Biochemist: How does a small protein grip a surface where a loop crowded with carboxylates runs beside strands of mixed polar and nonpolar character? That is the problem posed by this DUF6907 domain-containing protein from Nocardioides.

The target sequence: MDDQRPTWLQESCPAWCTREHEEDDHPADRYHASEATFLPAIAATADTVPAASSADAVELIIHIRRQLDDPTDWVTVEPAQTRLPRLTLTRESAARLVRALAEQLDRDA

The starting minibinder, 86 residues long: SLIVINKVMKIMNQQSHVNLLKSLSEKDFSELHAFLKNHQPISRFRLEKYRDGKLRIPKLYQRLMVHFGVEQKGWTFEDFLKFGKQ

Co-folded model of the target and the binder:
């Protein structure tokens, strides 16, 4: 079972990888990725100064990627809308962001 | 809207998404490919395997195909219903 991996895949998949890997995969498809999280949110999408008039319902897509032979995990948070900005951080920076956000939000508690 | 997206996802299955891919003109198929590449890289070869029913379409791409239809092509809920009839 474990020996059924494609010949080009010389490493074990990370535990979070849900991508199917096929022997005939195009080189551009040869990477690891998590199952995406879809998160409905209210975002200010019109400028950097938030206002109720610029707030829209969006769907955020969150996933992790790792390229072959590269130990760096990249965490992406992006709206489904292609014209909107995304945030792509190393796993370590994403973890620091989670803690920083929790601290800011706790100031209201 | 996310209401339409969610309603469509409840009525579409794997085969419905294959039917959606088969229904696209080559121009629209190329536009869809470009749209999907912006979110999670995918070769045209793999997208063609999805269209041919040779590989299971992950939920990410299933949902993004619906976003494409609604947001880029202006499709309504009724437009999606016909993919289940093929």
């Amino acid at each position: 079972m474990d020996d059924q991996r494609p010949t080009w895949l010389q490493e074990s998949c990370p535990a979070w990888c849900t991508r199917e890997h096929e022997e005939d995969d195009h080189p551009a498809d040869r990477y690891h990725a998590s199952e995406a999280t879809f998160l409905p949110a209210i975002a200010a999408t019109a400028d950097t100064v938030p206002a109720a008039s610029s707030a829209d319902a969006v769907e955020l897509i969150i996933h992790i990627r790792r390229q072959l032979d590269d130990p760096t995990d990249w965490v992406t948070v992006e709206p489904a809308q292609t014209r909107l900005p995304r945030l792509t951080l190393t796993r370590e920076s994403a973890a620091r962001l989670v803690r920083a956000l929790a601290e800011q939000l706790d100031r209201d508690a | 809207s996310l209401i339409v997206i969610n309603k469509v996802m409840k009525i579409m299955n794997q085969q419905s998404h294959v039917n959606l891919l088969k229904s696209l003109s080559e121009k629209d198929f190329s536009e869809l490919h470009a749209f999907l590449k912006n979110h999670q890289p995918i070769s045209r070869f793999r997208l063609e395997k999805y269209r041919d029913g040779k590989l299971r379409i992950p939920k990410l791409y299933q949902r993004l195909m619906v976003h494409f239809g609604v947001e880029q092509k202006g499709w309504t809920f009724e437009d999606f219903l016909k993919f289940g009839k093929q």

Structural biologist: Every structure and binding outcome here is a computed estimate, and none has been measured. Substitutions are always in the binder, and each mutant is compared with the baseline, the best design so far.

Biochemist: Take F35P with R56E. F35, in helix 3, packs against target T82, while loop residue R56 grazes target E20. What is the verdict?

Structural biologist: Detrimental, by prediction. P35 has no steady contact, binder H39 loses target A80, and E56 sits near the like-charged E20. Lost packing, helix strain from proline or repulsion could each contribute.

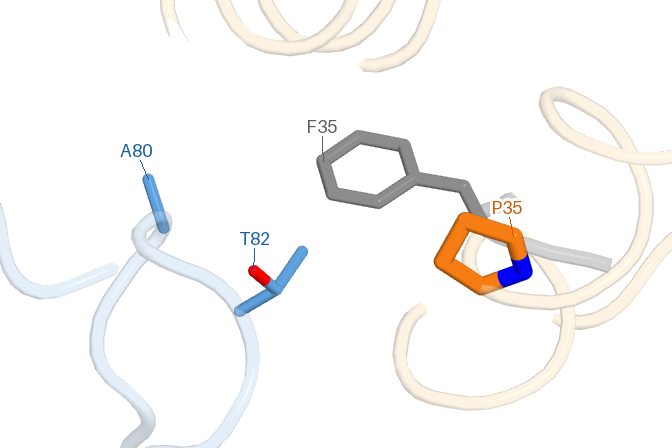
F35P near target A80 and T82, with the old side chain in gray, the new one in orange and target residues in blue. Only one of the repeated predictions is pictured each time, with dashes for its possible hydrogen bonds; some don't hold up in repeat predictions, and the text doesn't count them.

Biochemist: R46, in helix 4, lies near target R19, salt-bridges D25, hydrogen-bonds to the E20 backbone and packs on D29. Q72, in helix 5, brushes target T82. Tighter or looser after R46Y and Q72R?

Structural biologist: Looser, in the model. Y46 keeps only the D29 packing, and R72 finds no steady partner. Removing a cation from among those acids is the likelier cause.

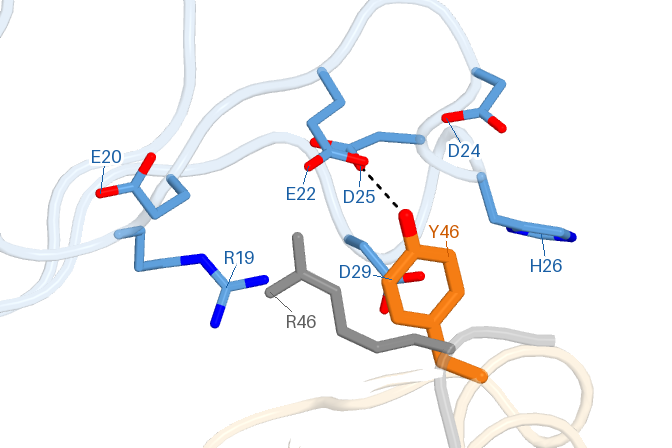
R46Y among target E20, D25 and D29.

Biochemist: Loop residue Q40 rests on target Y31. True or false: Q40L together with R46Y weakens binding.

Structural biologist: True, it is predicted to be far weaker, and the binder cannot be placed with confidence. Q40L may compound the loss of the arginine, but there are no reliable contacts to explain how.

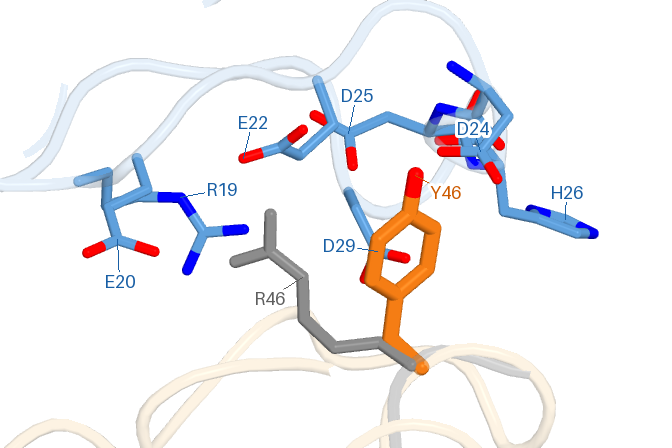
R46Y, with the mutant laid onto the baseline pose, near target E20, D25 and D29.

Biochemist: F45, in helix 4, packs on target D24, and K59, in helix 5, skims target E35 and F38. How do F45W and K59R fare?

Structural biologist: Neutral, as computed. Both keep the same contacts, so the larger ring and the different cation seem to add nothing.

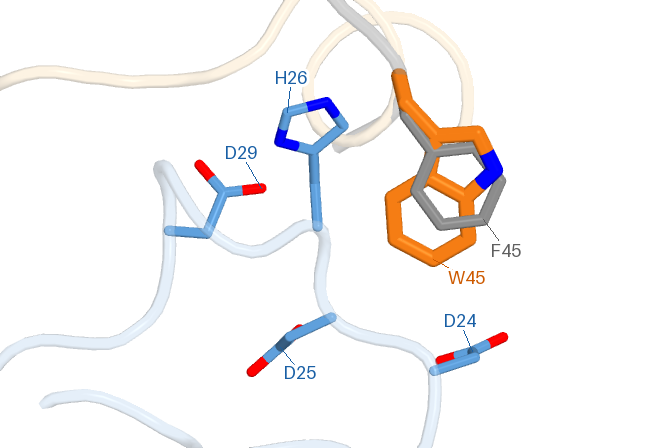
F45W beside target D24, D25, H26 and D29.

Biochemist: N38, in helix 3, hydrogen-bonds through its backbone to target R86. Loop residue L55 packs on target E22. Do N38D and L55M tighten or loosen binding?

Structural biologist: They are predicted to tighten it, and this becomes the baseline. D38 keeps the backbone bond and adds a salt bridge to R86. M55 reaches target E20 as well as E22, and binder K49 gains a salt bridge to E22. Both charge pairing and the longer, flexible methionine plausibly help.

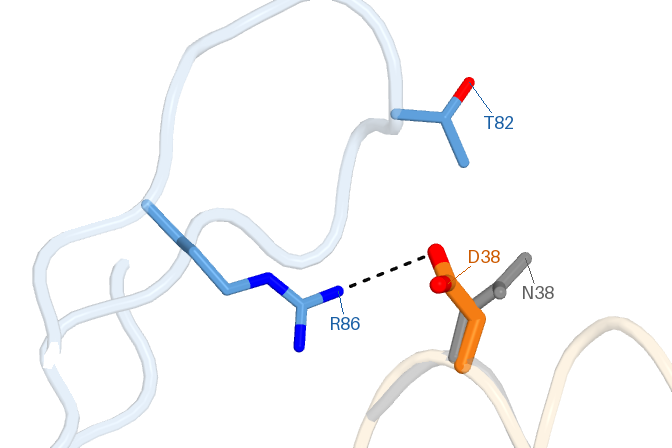
N38D near target T82 and R86.

Biochemist: In that baseline, L2 of helix 1 lies against target V58 and E59, and R56 still grazes E20. True or false: L2F with R56K makes a weaker binder.

Structural biologist: False, predicted binding barely shifts. F2 settles on target P40 and A57 instead, apparently an even trade, and K56 remains marginal.

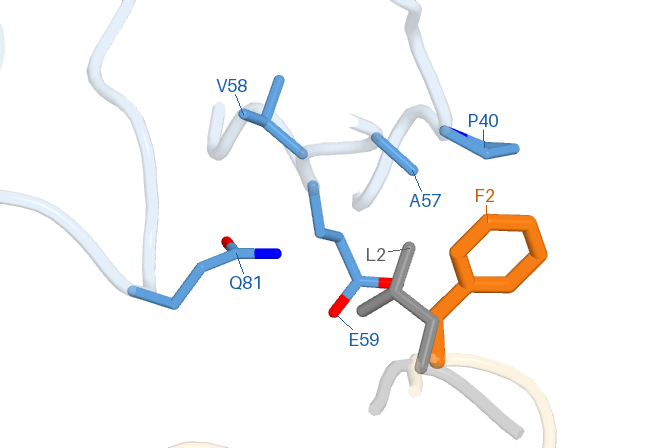
L2F among target P40, A57, V58 and E59.

Biochemist: In helix 5, L60 packs on target A36 and F38, and E71 on target Q81. Your verdict on L60F and E71Y?

Structural biologist: Neutral in the prediction. F60 also reaches target I61, and Y71 stays on Q81. Neighboring binder residues gain packing, while binder R63 loses its packing on target E59. The extra bulk seems tolerated without being rewarded.

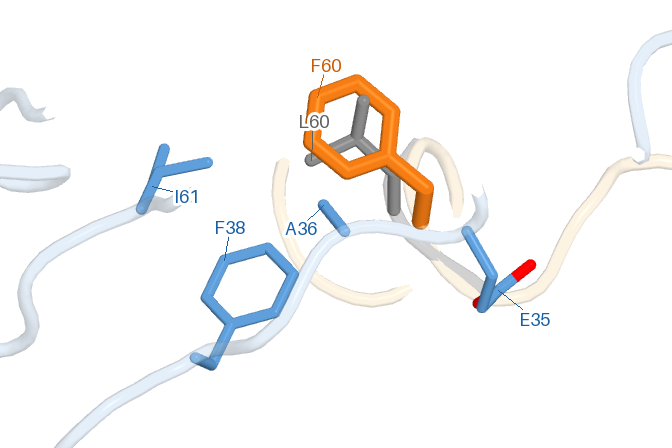
L60F near target A36, F38 and I61.

Biochemist: R46 now salt-bridges both target D25 and D29, and E71 still rests on Q81. Tighter or looser with R46T and E71I?

Structural biologist: Looser is the expectation. I71 keeps the Q81 contact, but T46 manages only a hydrogen bond to D29. Binder F45 also loses target D24, and K49 its bridge to E22. A short, neutral side chain probably cannot hold the acidic loop in place.

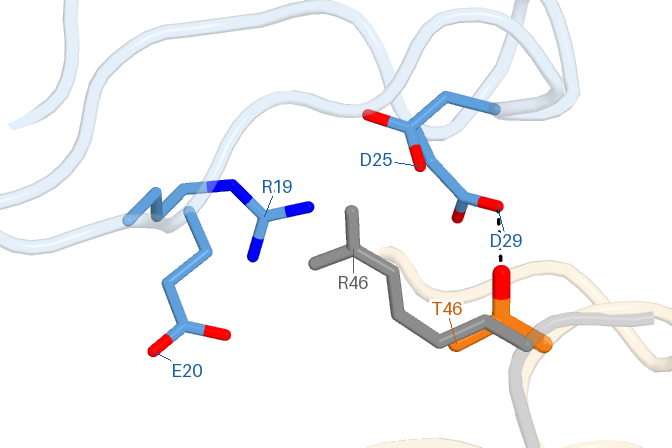
R46T among target R19, E20, D25 and D29.

Biochemist: Loop residue P41 packs on target Y31 and R65, with a backbone hydrogen bond to Y31. L60 lies on A36 and F38. Is it true that P41Y with L60I weakens binding?

Structural biologist: No, the model shows little change. Y41 moves its packing to target A28 but keeps the backbone bond, which may matter more than the ring. I60 covers the same patch as leucine.

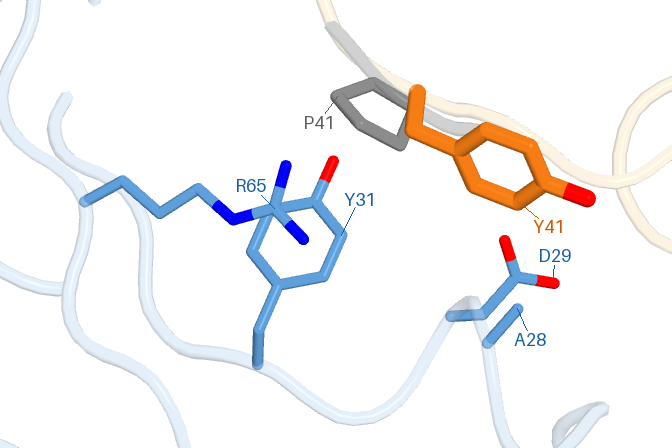
P41Y near target A28, Y31 and R65.

Biochemist: D38 pairs with target R86, and M55 lies across target E20 and E22. What about D38R and M55L?

Structural biologist: Predicted to be detrimental. R38 gains hydrogen bonds to the backbone of target T82 and L84, but sets a positive charge beside R86. L55 loses E20, and the bridge from binder K49 to E22 disappears. Charge matching probably matters here, though both positions have again changed together.

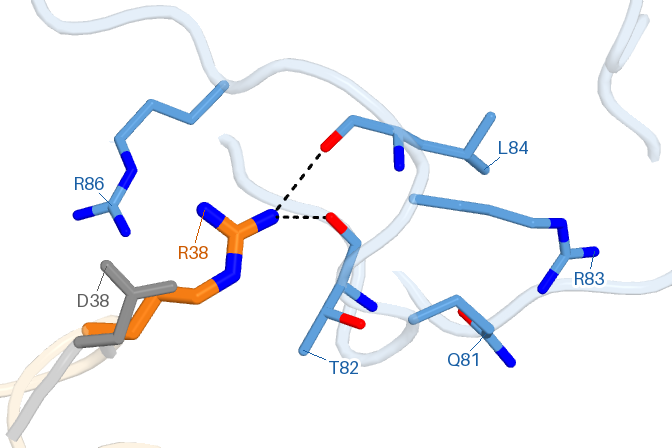
D38R near target T82, L84 and R86.

Biochemist: R63, in helix 5, packs on target F38 and E59 and salt-bridges the latter. R56 is at the edge of E20. Tighter or looser after R56K and R63K?

Structural biologist: Neither, really, as modelled. Lysine reproduces the contacts at both positions, suggesting that a long cation is enough at 63.

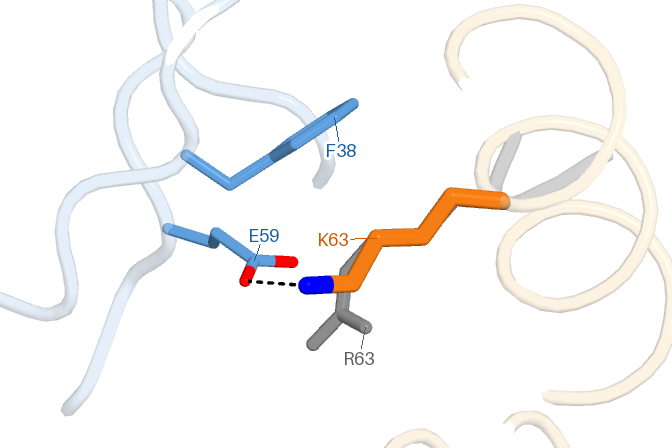
R63K beside target F38 and E59.

Biochemist: Back to R46, between target D25 and D29, and E71, against Q81. True or false: R46H with E71S gives a weaker binder.

Structural biologist: True, according to the prediction. H46 hydrogen-bonds to D29 and packs on it, but loses D25 and E20, while S71 has no steady contact. Histidine, shorter and mostly uncharged, seems a poor stand-in for arginine, though the serine may share the cost.

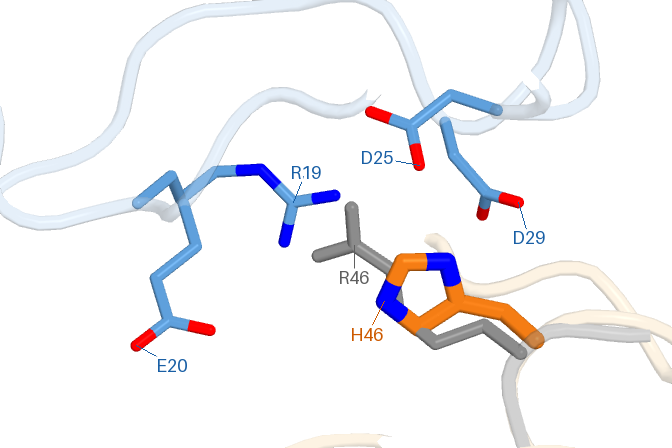
R46H among target R19, E20, D25 and D29.

Biochemist: Loop residue S43 packs on target H26 and hydrogen-bonds to target D29 through both backbone and side chain. F35 sits on T82. The verdict on F35W and S43N?

Structural biologist: Severely detrimental, as computed. N43 keeps H26 but loses D29, and W35 has no steady contact. Binder H39 loses its hydrogen bond to target E78, and binder P41 its bond to Y31. Either larger side chain could be displacing this whole stretch.

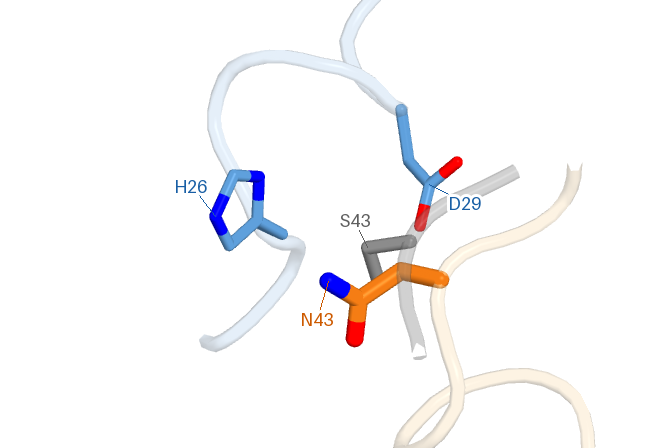
S43N beside target H26 and D29.

Biochemist: R46 and M55 both meet the target's acidic loop, around D25 and E22 respectively. Tighter or looser with R46D and M55E?

Structural biologist: Far looser in the prediction, with no trustworthy bound arrangement. Adding carboxylates opposite a cluster of carboxylates presumably turns attraction into repulsion.

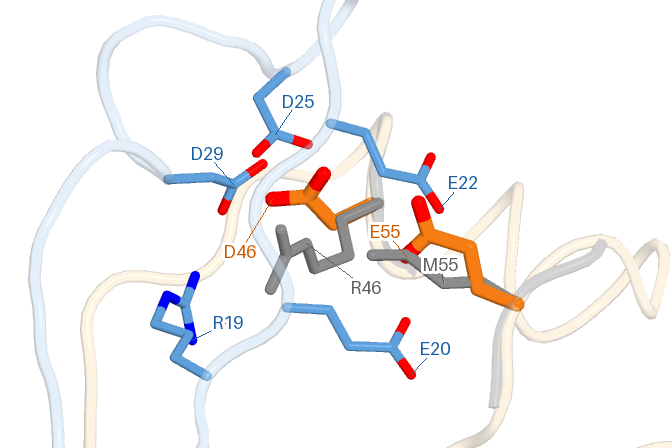
R46D and M55E, with the mutant laid onto the baseline pose, near target E20, E22, D25 and D29.

Biochemist: F35 packs on target T82, while K37, also in helix 3, has no steady partner. True or false: F35Y with K37A weakens binding.

Structural biologist: False, predicted binding is stronger, and this becomes the baseline. Y35 keeps the T82 packing and hydrogen-bonds to the backbone of target A80. Binder E71 also gains a hydrogen bond to Q81. A37 makes no steady contact, so the new hydroxyl is the natural explanation, although an indirect effect of the alanine remains possible.

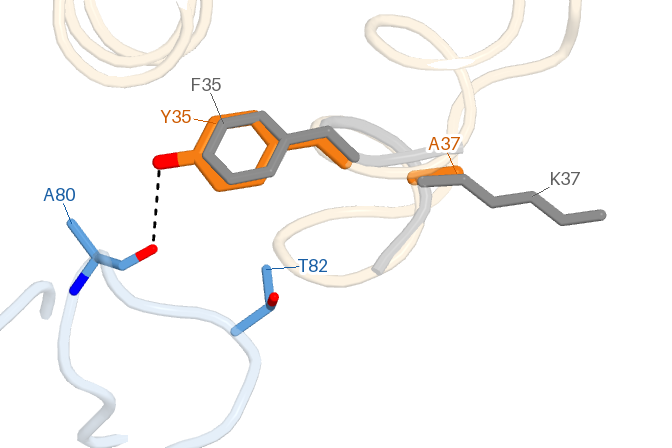
F35Y and K37A near target A80 and T82.

Biochemist: N6, in helix 1, has no steady contact, and E71 now hydrogen-bonds to target Q81. How do you judge N6L and E71D?

Structural biologist: Neutral, by prediction. L6 just brushes target E59, and the shorter D71 scarcely reaches Q81, so that hydrogen bond may contribute little.

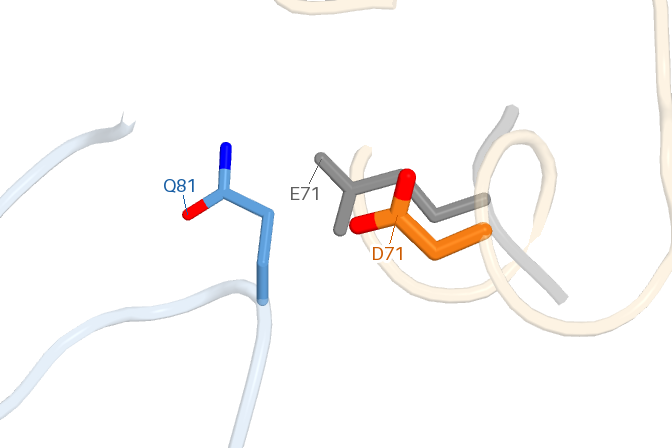
E71D beside target Q81.

Biochemist: Which design comes out best overall?

Structural biologist: The one carrying F35Y, K37A, N38D and L55M. It is predicted to bind far better than the starting design, with a confidently modelled interface.

Its sequence: SLIVINKVMKIMNQQSHVNLLKSLSEKDFSELHAYLADHQPISRFRLEKYRDGKMRIPKLYQRLMVHFGVEQKGWTFEDFLKFGKQ

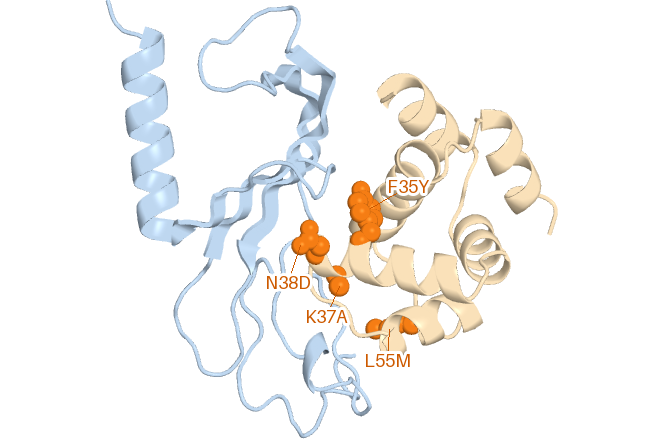
The final complex, with the target in pale blue, the binder in pale orange and side chains that differ from the start as orange spheres.

Biochemist: So what does this target want from a binder?

Structural biologist: The predictions favor cations facing its acidic loop, above all binder R46 against target D25 and D29, supported by K49 against E22 and D24. Methionine at binder 55 spans target E20 and E22, and a small serine at 43 bonds to D29. Elsewhere they favor aspartate at binder 38 opposite target R86, and tyrosine at 35 reaching A80 and T82, with binder H39 retained against target E78. Near target F38 and E59, binder 60 accepts several hydrophobic side chains and 63 takes arginine or lysine. Extra bulk at binder 2, 41, 45 or 60 brings no evident gain.

The changes to avoid, all seen in paired substitutions, are replacing R46, placing acids against the acidic loop or a cation beside target R86, enlarging S43, and putting proline or tryptophan at binder 35.